Mutations in a minibinder against a rubrerythrin diiron-binding domain

An aspartate on a target helix was the most distinctive residue of the site, meeting the starting binder through a salt bridge, backbone hydrogen bonds and aromatic packing. The target was a bacterial rubrerythrin diiron-binding domain-containing protein, and the binder had 66 residues. All structures and binding effects described here were computed, not measured.

Target sequence: MIAHDETQVWRLIMDVYEFAMQMEKDGEEHYLDLVKRSSSPGLQKIFTLLAGEEVEHYKYIDQLRQQSAVPQVKNRKVLKNVRNIFIEMREQKEATQAETAITIDAYRHARDIEEKSKTFYLERAKETKDGKIKLIFEQLAAEEEKHLHIMQNIVDFVSRSDPGNWLENAEWHHIDEY

Starting binder: MEEFVREFFRRYGAEEYIEEFLELYREYGNFKFFAFYDFKERVRKRHPSEEIDRFLVEFFRSLARR

Predicted structure:
Amino acid sequence: MIAHDETQVWRLIMDVYEFAMQMEKDGEEHYLDLVKRSSSPGLQKIFTLLAGEEVEHYKYIDQLRQQSAVPQVKNRKVLKNVRNIFIEMREQKEATQAETAITIDAYRHARDIEEKSKTFYLERAKETKDGKIKLIFEQLAAEEEKHLHIMQNIVDFVSRSDPGNWLENAEWHHIDEY
Amino acid sequence: MEEFVREFFRRYGAEEYIEEFLELYREYGNFKFFAFYDFKERVRKRHPSEEIDRFLVEFFRSLARR
Repeated sequence: MIAHDETQVWRLIMDVYEFAMQMEKDGEEHYLDLVKRSSSPGLQKIFTLLAGEEVEHYKYIDQLRQQSAVPQVKNRKVLKNVRNIFIEMREQKEATQAETAITIDAYRHARDIEEKSKTFYLERAKETKDGKIKLIFEQLAAEEEKHLHIMQNIVDFVSRSDPGNWLENAEWHHIDEY
Repeated sequence: MEEFVREFFRRYGAEEYIEEFLELYREYGNFKFFAFYDFKERVRKRHPSEEIDRFLVEFFRSLARR
């Protein structure tokens, strides 16, 4: 009886999909907060994009949890889209204002969480014996890696003593993988 | 949230963990789930037991419903 109850409790504590869905929901909320905090129209577009990415990740995990069709993780070209936003910011000569220390810390926090999210998915991929689910977790980890690079570029941009030079010199070259 | 955590932890005899969780919760801000995940890993390392696991599951469910 007790061992039976504990087995069901352990199964629920090991519901990795519920954990992942809450993780993605928190991420969406954070990026929507960053839209409100940022004074940069270009960065606001990027954070809106990233919030949308978290919503899609939530949906993928929910499909896995419901044991319906195995979802396909789409290539949403997030790195290319962000690169184009930086290009637009430079072409518009977007005015750069110093972000507050609290806002920059919030950007660093998002960057650090993207790395934790990547690690979370890689660990889940190691734990599953289902090759299709393993591939999906590896793909989600790769998506979080892209978000990590985006946030690192944003942190570098807003932390420069002259952010205008960052834009003018196209220093976002780390965005694209090659 | 602090009042909920204090009441829940006291009910389950986990008063010694209240301040540790609340520190993580405040540190993680919007990322409340990572606060719990980090807390869970810390507690399991120090006190691996089925009783602790049961407490953590009940807390996660109560937290997720908020």

That aspartate, Asp26, lay against binder residues Phe31, Lys32 and Phe33. Nearby, binder Asn30 hydrogen-bonded to target His30, while binder Tyr28 and Phe34 rested on target Ile113 and Lys116. Each mutant was compared with its parent, the best design up to that point. All mutations were in the binder.

(1) Phe33Val, Glu50Met, Phe60Lys and Arg61Ala together were predicted to be strongly deleterious. No reliable complex emerged. Phe33, in helix 3, had covered target Phe19, Gln22 and Met23, whereas the other residues, in helix 4, had made marginal contact at most. Losing that ring may have mattered, but no mutation was isolated.

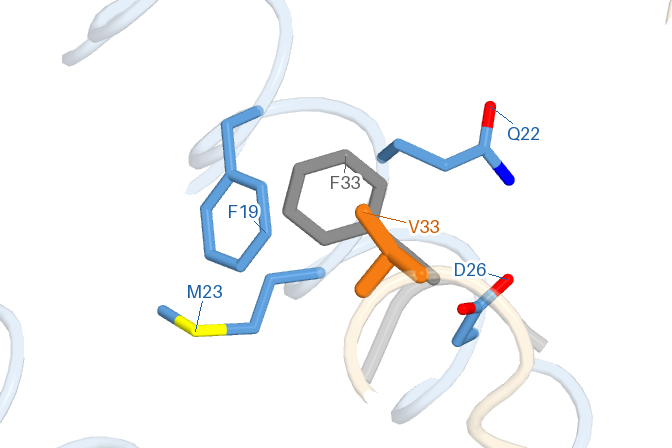
Phe33Val beside target Phe19, Gln22, Met23 and Asp26, with the old side chain gray, the new one orange and target residues blue. Throughout, dashed lines are the polar contacts of just the one model drawn; a bond that most other predictions lack is treated as absent in the text.

(2) Arg44Ser, in helix 3, was expected to help and was carried forward. Neither side chain touched the target consistently, but the binder shifted, bringing its Phe34 onto target Ser117 and its Tyr37 onto target Phe19. The benefit was presumably indirect.

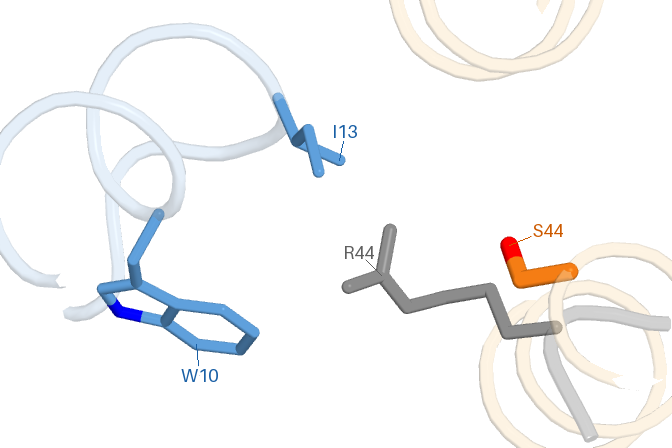
Arg44Ser near target Trp10 and Ile13.

(3) With Phe31Tyr, in the loop before helix 3, the modelled interaction got stronger, and this mutant became the parent. Tyrosine kept the ring's contacts with target Asp26, His30, His109 and Ile113 and also reached Gly27. Its hydroxyl probably filled space left by the glycine.

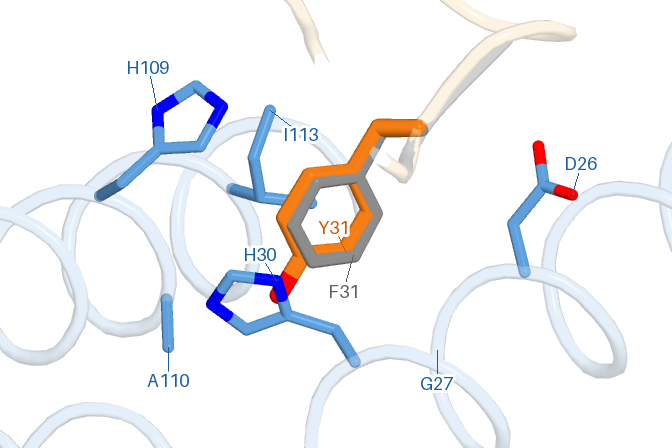
Phe31Tyr among target Asp26, Gly27, His30, His109, Ala110 and Ile113.

(4) Lys40Met, in helix 3, underperformed in silico. Lysine had lacked a stable partner, and methionine settled on hydrophobic target Trp10, Ile13 and Met14. However, binder Asn30 lost its hydrogen bond to target His30, and binder Tyr28 its backbone bond to target His109. These losses apparently outweighed the new packing.

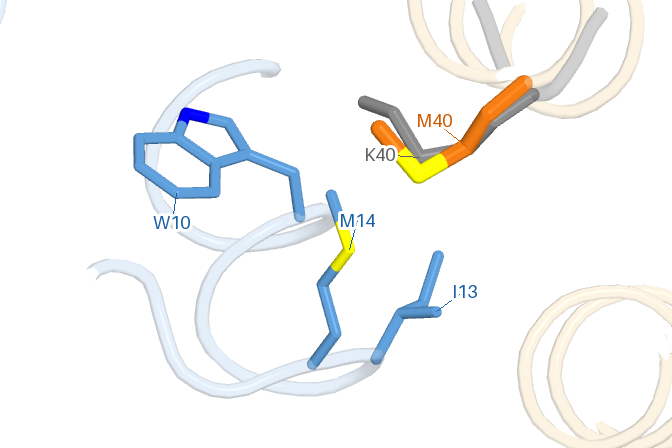
Lys40Met beside target Trp10, Ile13 and Met14.

(5) Asn30Ala, Tyr31Met, Phe34Leu and Lys40Met were jointly computed to be highly unfavorable. The binder found no convincing placement. The set removed the amide that bonded to target His30 and Asp33, the loop's aromatic ring, and the helix 3 ring lying on target Met23, Ile113 and Lys116. Their separate costs could not be resolved.

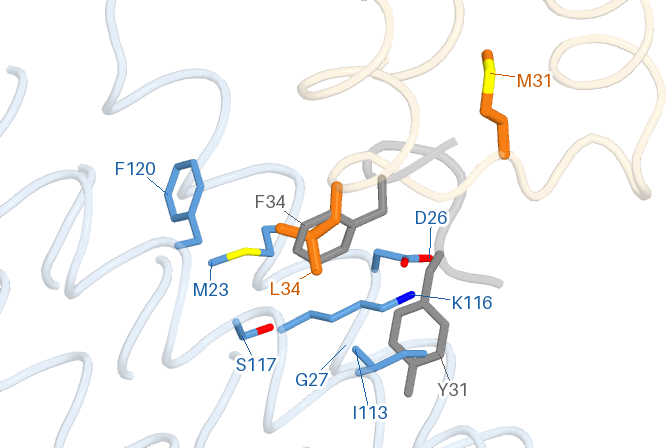
Phe34Leu and Tyr31Met near target Met23, Asp26, Gly27, Ile113 and Lys116.

(6) Arg66Gln, at the C-terminus, was expected to hurt considerably. It removed a positive charge, but neither residue engaged the target steadily, so the contacts offered no explanation.

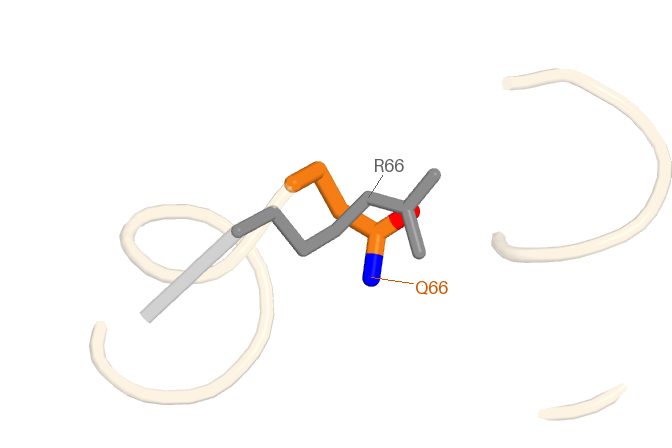
Arg66Gln, with no target residue close enough to be drawn.

(7) Arg61Tyr, in helix 4, made the modelled interaction much weaker. Position 61 had no lasting contact before or after, yet the binder moved. Its Phe33 and Phe34 gained packing on target Asp26, while its Asn30 lost the hydrogen bonds to target His30 and Asp33, a plausible source of the penalty.

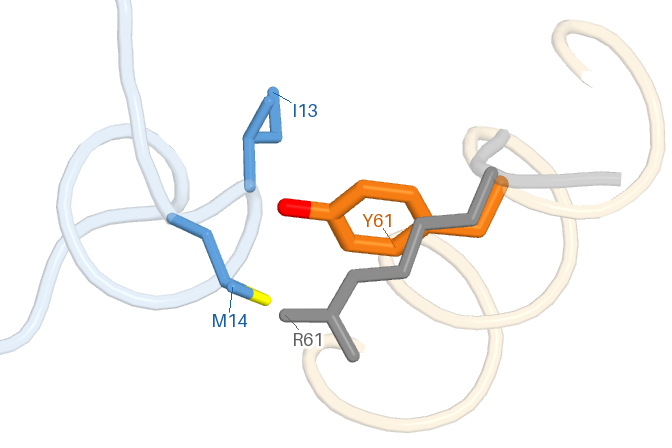
Arg61Tyr near target Ile13 and Met14.

(8) Lys32Tyr, at the start of helix 3, was predicted to be severely deleterious. Lysine had formed salt bridges with target Asp26 and Glu29, and the mutant had no dependable binding mode. An uncharged ring presumably could not replace a cation against this acidic surface.

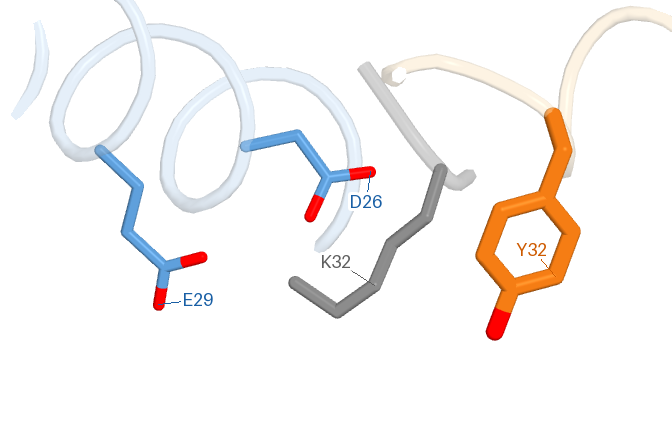
Lys32Tyr beside target Asp26 and Glu29.

(9) The combination of Glu27Asn, Phe33Trp, Phe34Met and Tyr37Asp underperformed by a wide margin in silico. Its position on the target was uncertain. Glu27, in helix 2, had only grazed target His109, but the helix 3 rings had covered target Phe19, Met23 and Ile113. Reshaping them and introducing a charge probably spoiled this hydrophobic fit.

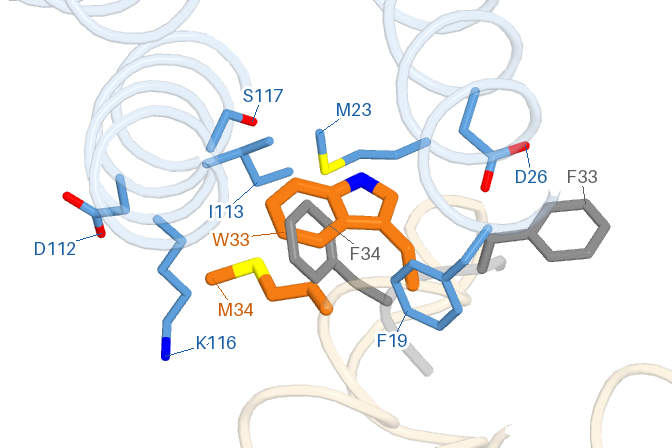
Phe33Trp and Phe34Met near target Phe19, Met23, Asp26, Ile113 and Lys116.

(10) Phe36Leu, in helix 3, was computed to be unfavorable. Phenylalanine had leaned on target Met14, whereas leucine met Phe19, and binder Phe33 picked up target Met23. The larger ring seemed better suited to reaching the methionine.

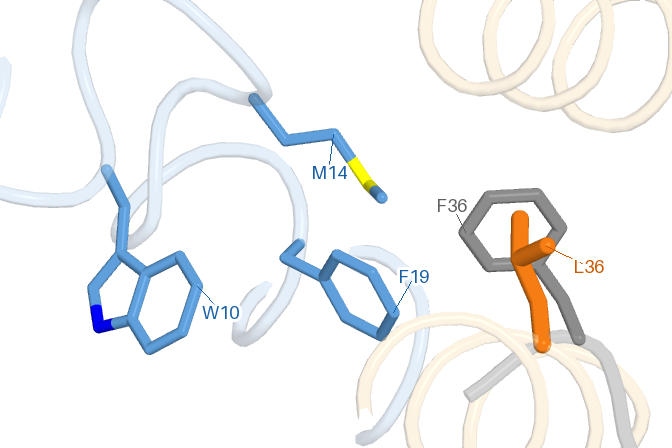
Phe36Leu near target Trp10, Met14 and Phe19.

(11) After Tyr31Arg, the modelled interaction became far weaker. Arginine hydrogen-bonded to target His30 and the Met23 backbone but gave up the packing on Gly27 and His109. Binder Asn30 also let go of target His30, and binder Lys32 lost its salt bridge to target Asp26. The new bonds evidently did not compensate.

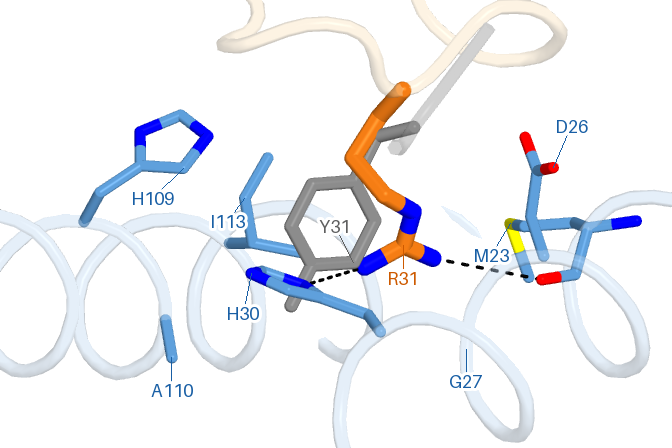
Tyr31Arg among target Met23, Asp26, Gly27, His30, His109 and Ile113.

(12) Asp53Ile, in helix 4, was expected to hurt. Isoleucine reached target Val9 and Ile13, where aspartate had made no regular contact. As in mutant 4, binder Tyr28 lost its bond to target His109, and binder Asn30 exchanged its side-chain grip on target His30 for a backbone bond. Packing at one end again appeared to disturb the other.

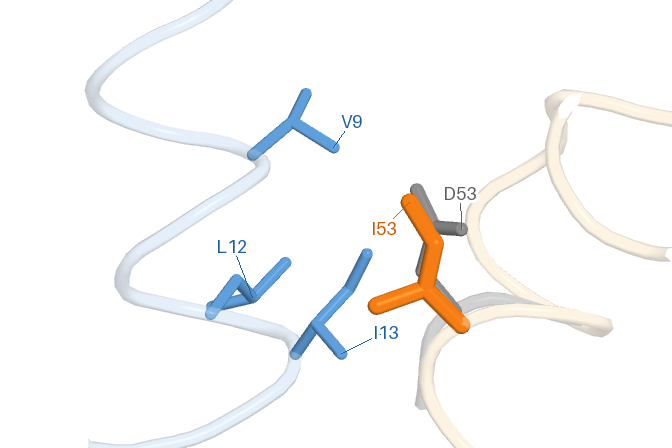
Asp53Ile beside target Val9, Leu12 and Ile13.

(13) Tyr31Gln was predicted to be strongly deleterious. Of the tyrosine's target partners, glutamine kept only His30, forming a hydrogen bond to it, while binder Asn30 lost its bonds to target His30 and Asp33. Together with mutant 11, this suggested that the pocket needed a ring's broad surface more than a hydrogen-bond donor.

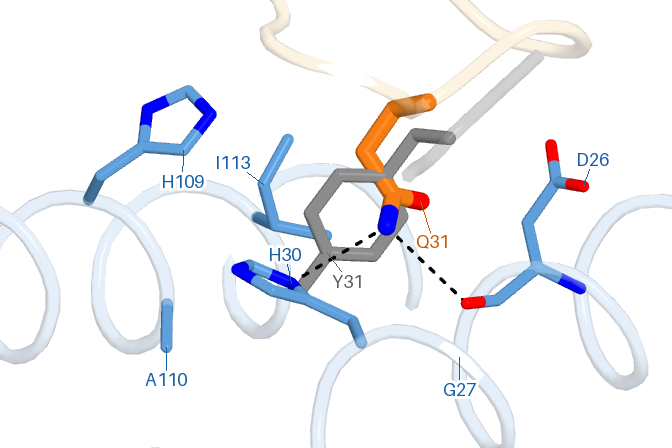
Tyr31Gln among target Asp26, Gly27, His30, His109 and Ile113.

(14) Glu27Thr, Tyr31Asp, Phe36Leu and Phe60Leu were together computed to be very unfavorable. No trustworthy pose resulted. Aspartate would have placed a negative charge beside target Asp26, and the leucines replaced rings that had contacted target Met14 and, for Phe60, also Glu18, Phe19 and Gln22. Any of these could have contributed.

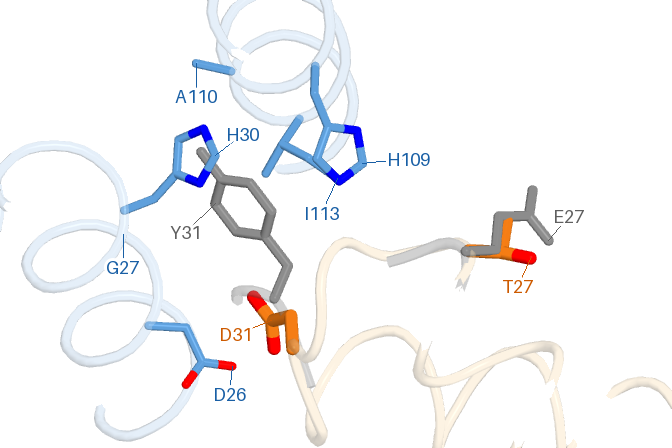
Tyr31Asp and Glu27Thr laid onto the parent's pose, near target Asp26, Gly27, His30, His109 and Ile113.

(15) Lys40Met, Ser44Tyr, Asp53Ile and Val57Ser together outperformed the parent in silico, and all were retained. From helix 3, Met40 covered target Trp10, Ile13 and Met14, and Tyr44 reached Val9. From helix 4, Ile53 met target Leu12, and Ser57 hydrogen-bonded to the backbone of Ile13, which valine had only brushed. Binder Phe36 and Tyr37 joined this patch, although binder Phe60 left target Gln22.

Lys40Met and Asp53Ile had each been unfavorable alone, but here the hydrogen bonds from binder Tyr28 and Asn30 to the target histidines survived. The set may have let both ends of the interface fit at once, though no single mutation could be credited.

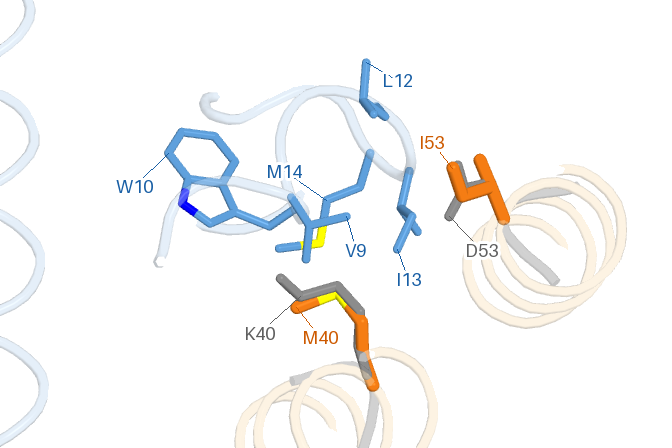
Lys40Met and Asp53Ile against target Val9, Trp10, Leu12, Ile13 and Met14.

(16) With Tyr37Ser, Met40Tyr, Leu56Phe and Phe60Met, the modelled interaction weakened greatly. Ser37 no longer reached target Trp10 or Met14, and Tyr40 traded Met14 for Val9. In helix 4, Phe56 scarcely met target Ile13, and Met60 lost Glu18 and Phe19. The bonds from binder Tyr28 and Asn30 to the histidines also disappeared, suggesting that the repacking unsettled the wider interface.

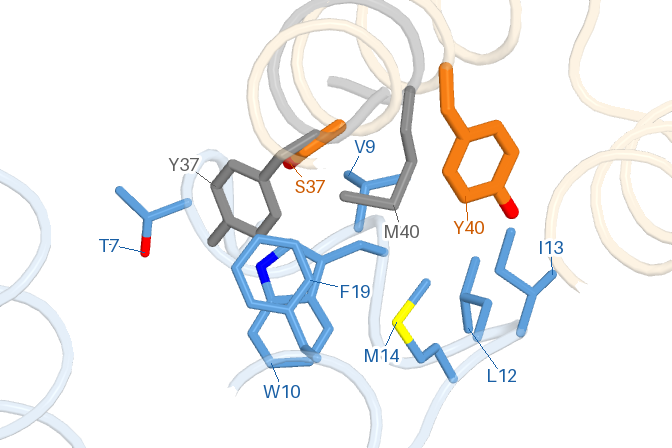
Met40Tyr and Tyr37Ser near target Val9, Trp10, Ile13, Met14 and Phe19.

(17) Arg11Lys, in helix 1, was predicted to be neutral, and the parent was kept. The exchange conserved charge at a position with no persistent target contact.

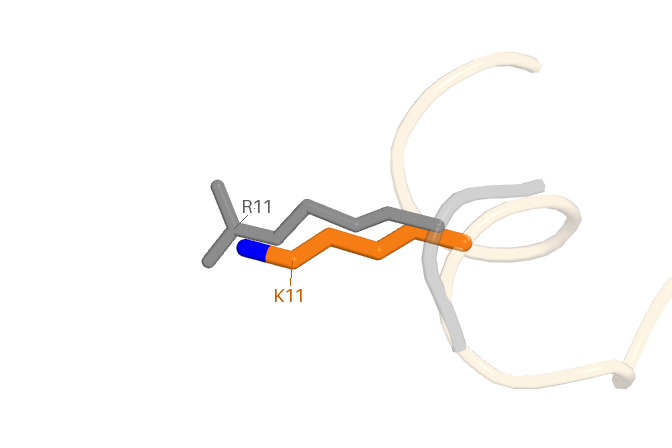
Arg11Lys, with no target residue near enough to be shown.

Mutant 15 was the best design overall, differing from the start by Phe31Tyr, Lys40Met, Arg44Tyr, Asp53Ile and Val57Ser. It far outperformed the starting binder in silico, and its interface was modelled with confidence.

Final binder: MEEFVREFFRRYGAEEYIEEFLELYREYGNYKFFAFYDFMERVYKRHPSEEIIRFLSEFFRSLARR

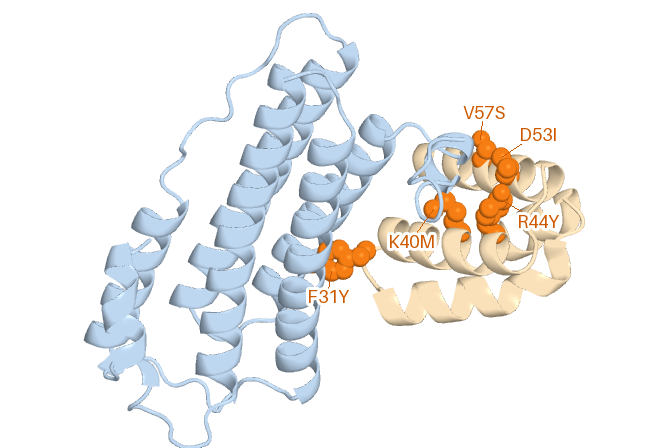
The final complex, with the target pale blue, the binder pale orange and side chains that differ from the start as orange spheres.

The predictions favored an aromatic ring, preferably tyrosine, at binder position 31 between target His30 and Ile113, and a positive side chain at 32 facing target Asp26 and Glu29. They also favored preserving the hydrogen bonds from binder Asn30 and Tyr28 to target His30 and His109. Binder rings at 33, 34, 36, 37 and 60 covered the hydrophobic surface of target Met14, Phe19, Met23 and Ile113, although only 36 was tested alone. Toward target Val9, Trp10, Leu12 and Ile13, the predictions favored Met40, Tyr44, Ile53 and Ser57 as a group. They disfavored flexible polar or charged residues at 31, loss of the charge at 32, and added packing that cost the bonds to the histidines. Even binder Arg61 and Arg66, despite lacking steady contacts, were predicted to be costly to replace with the residues tried.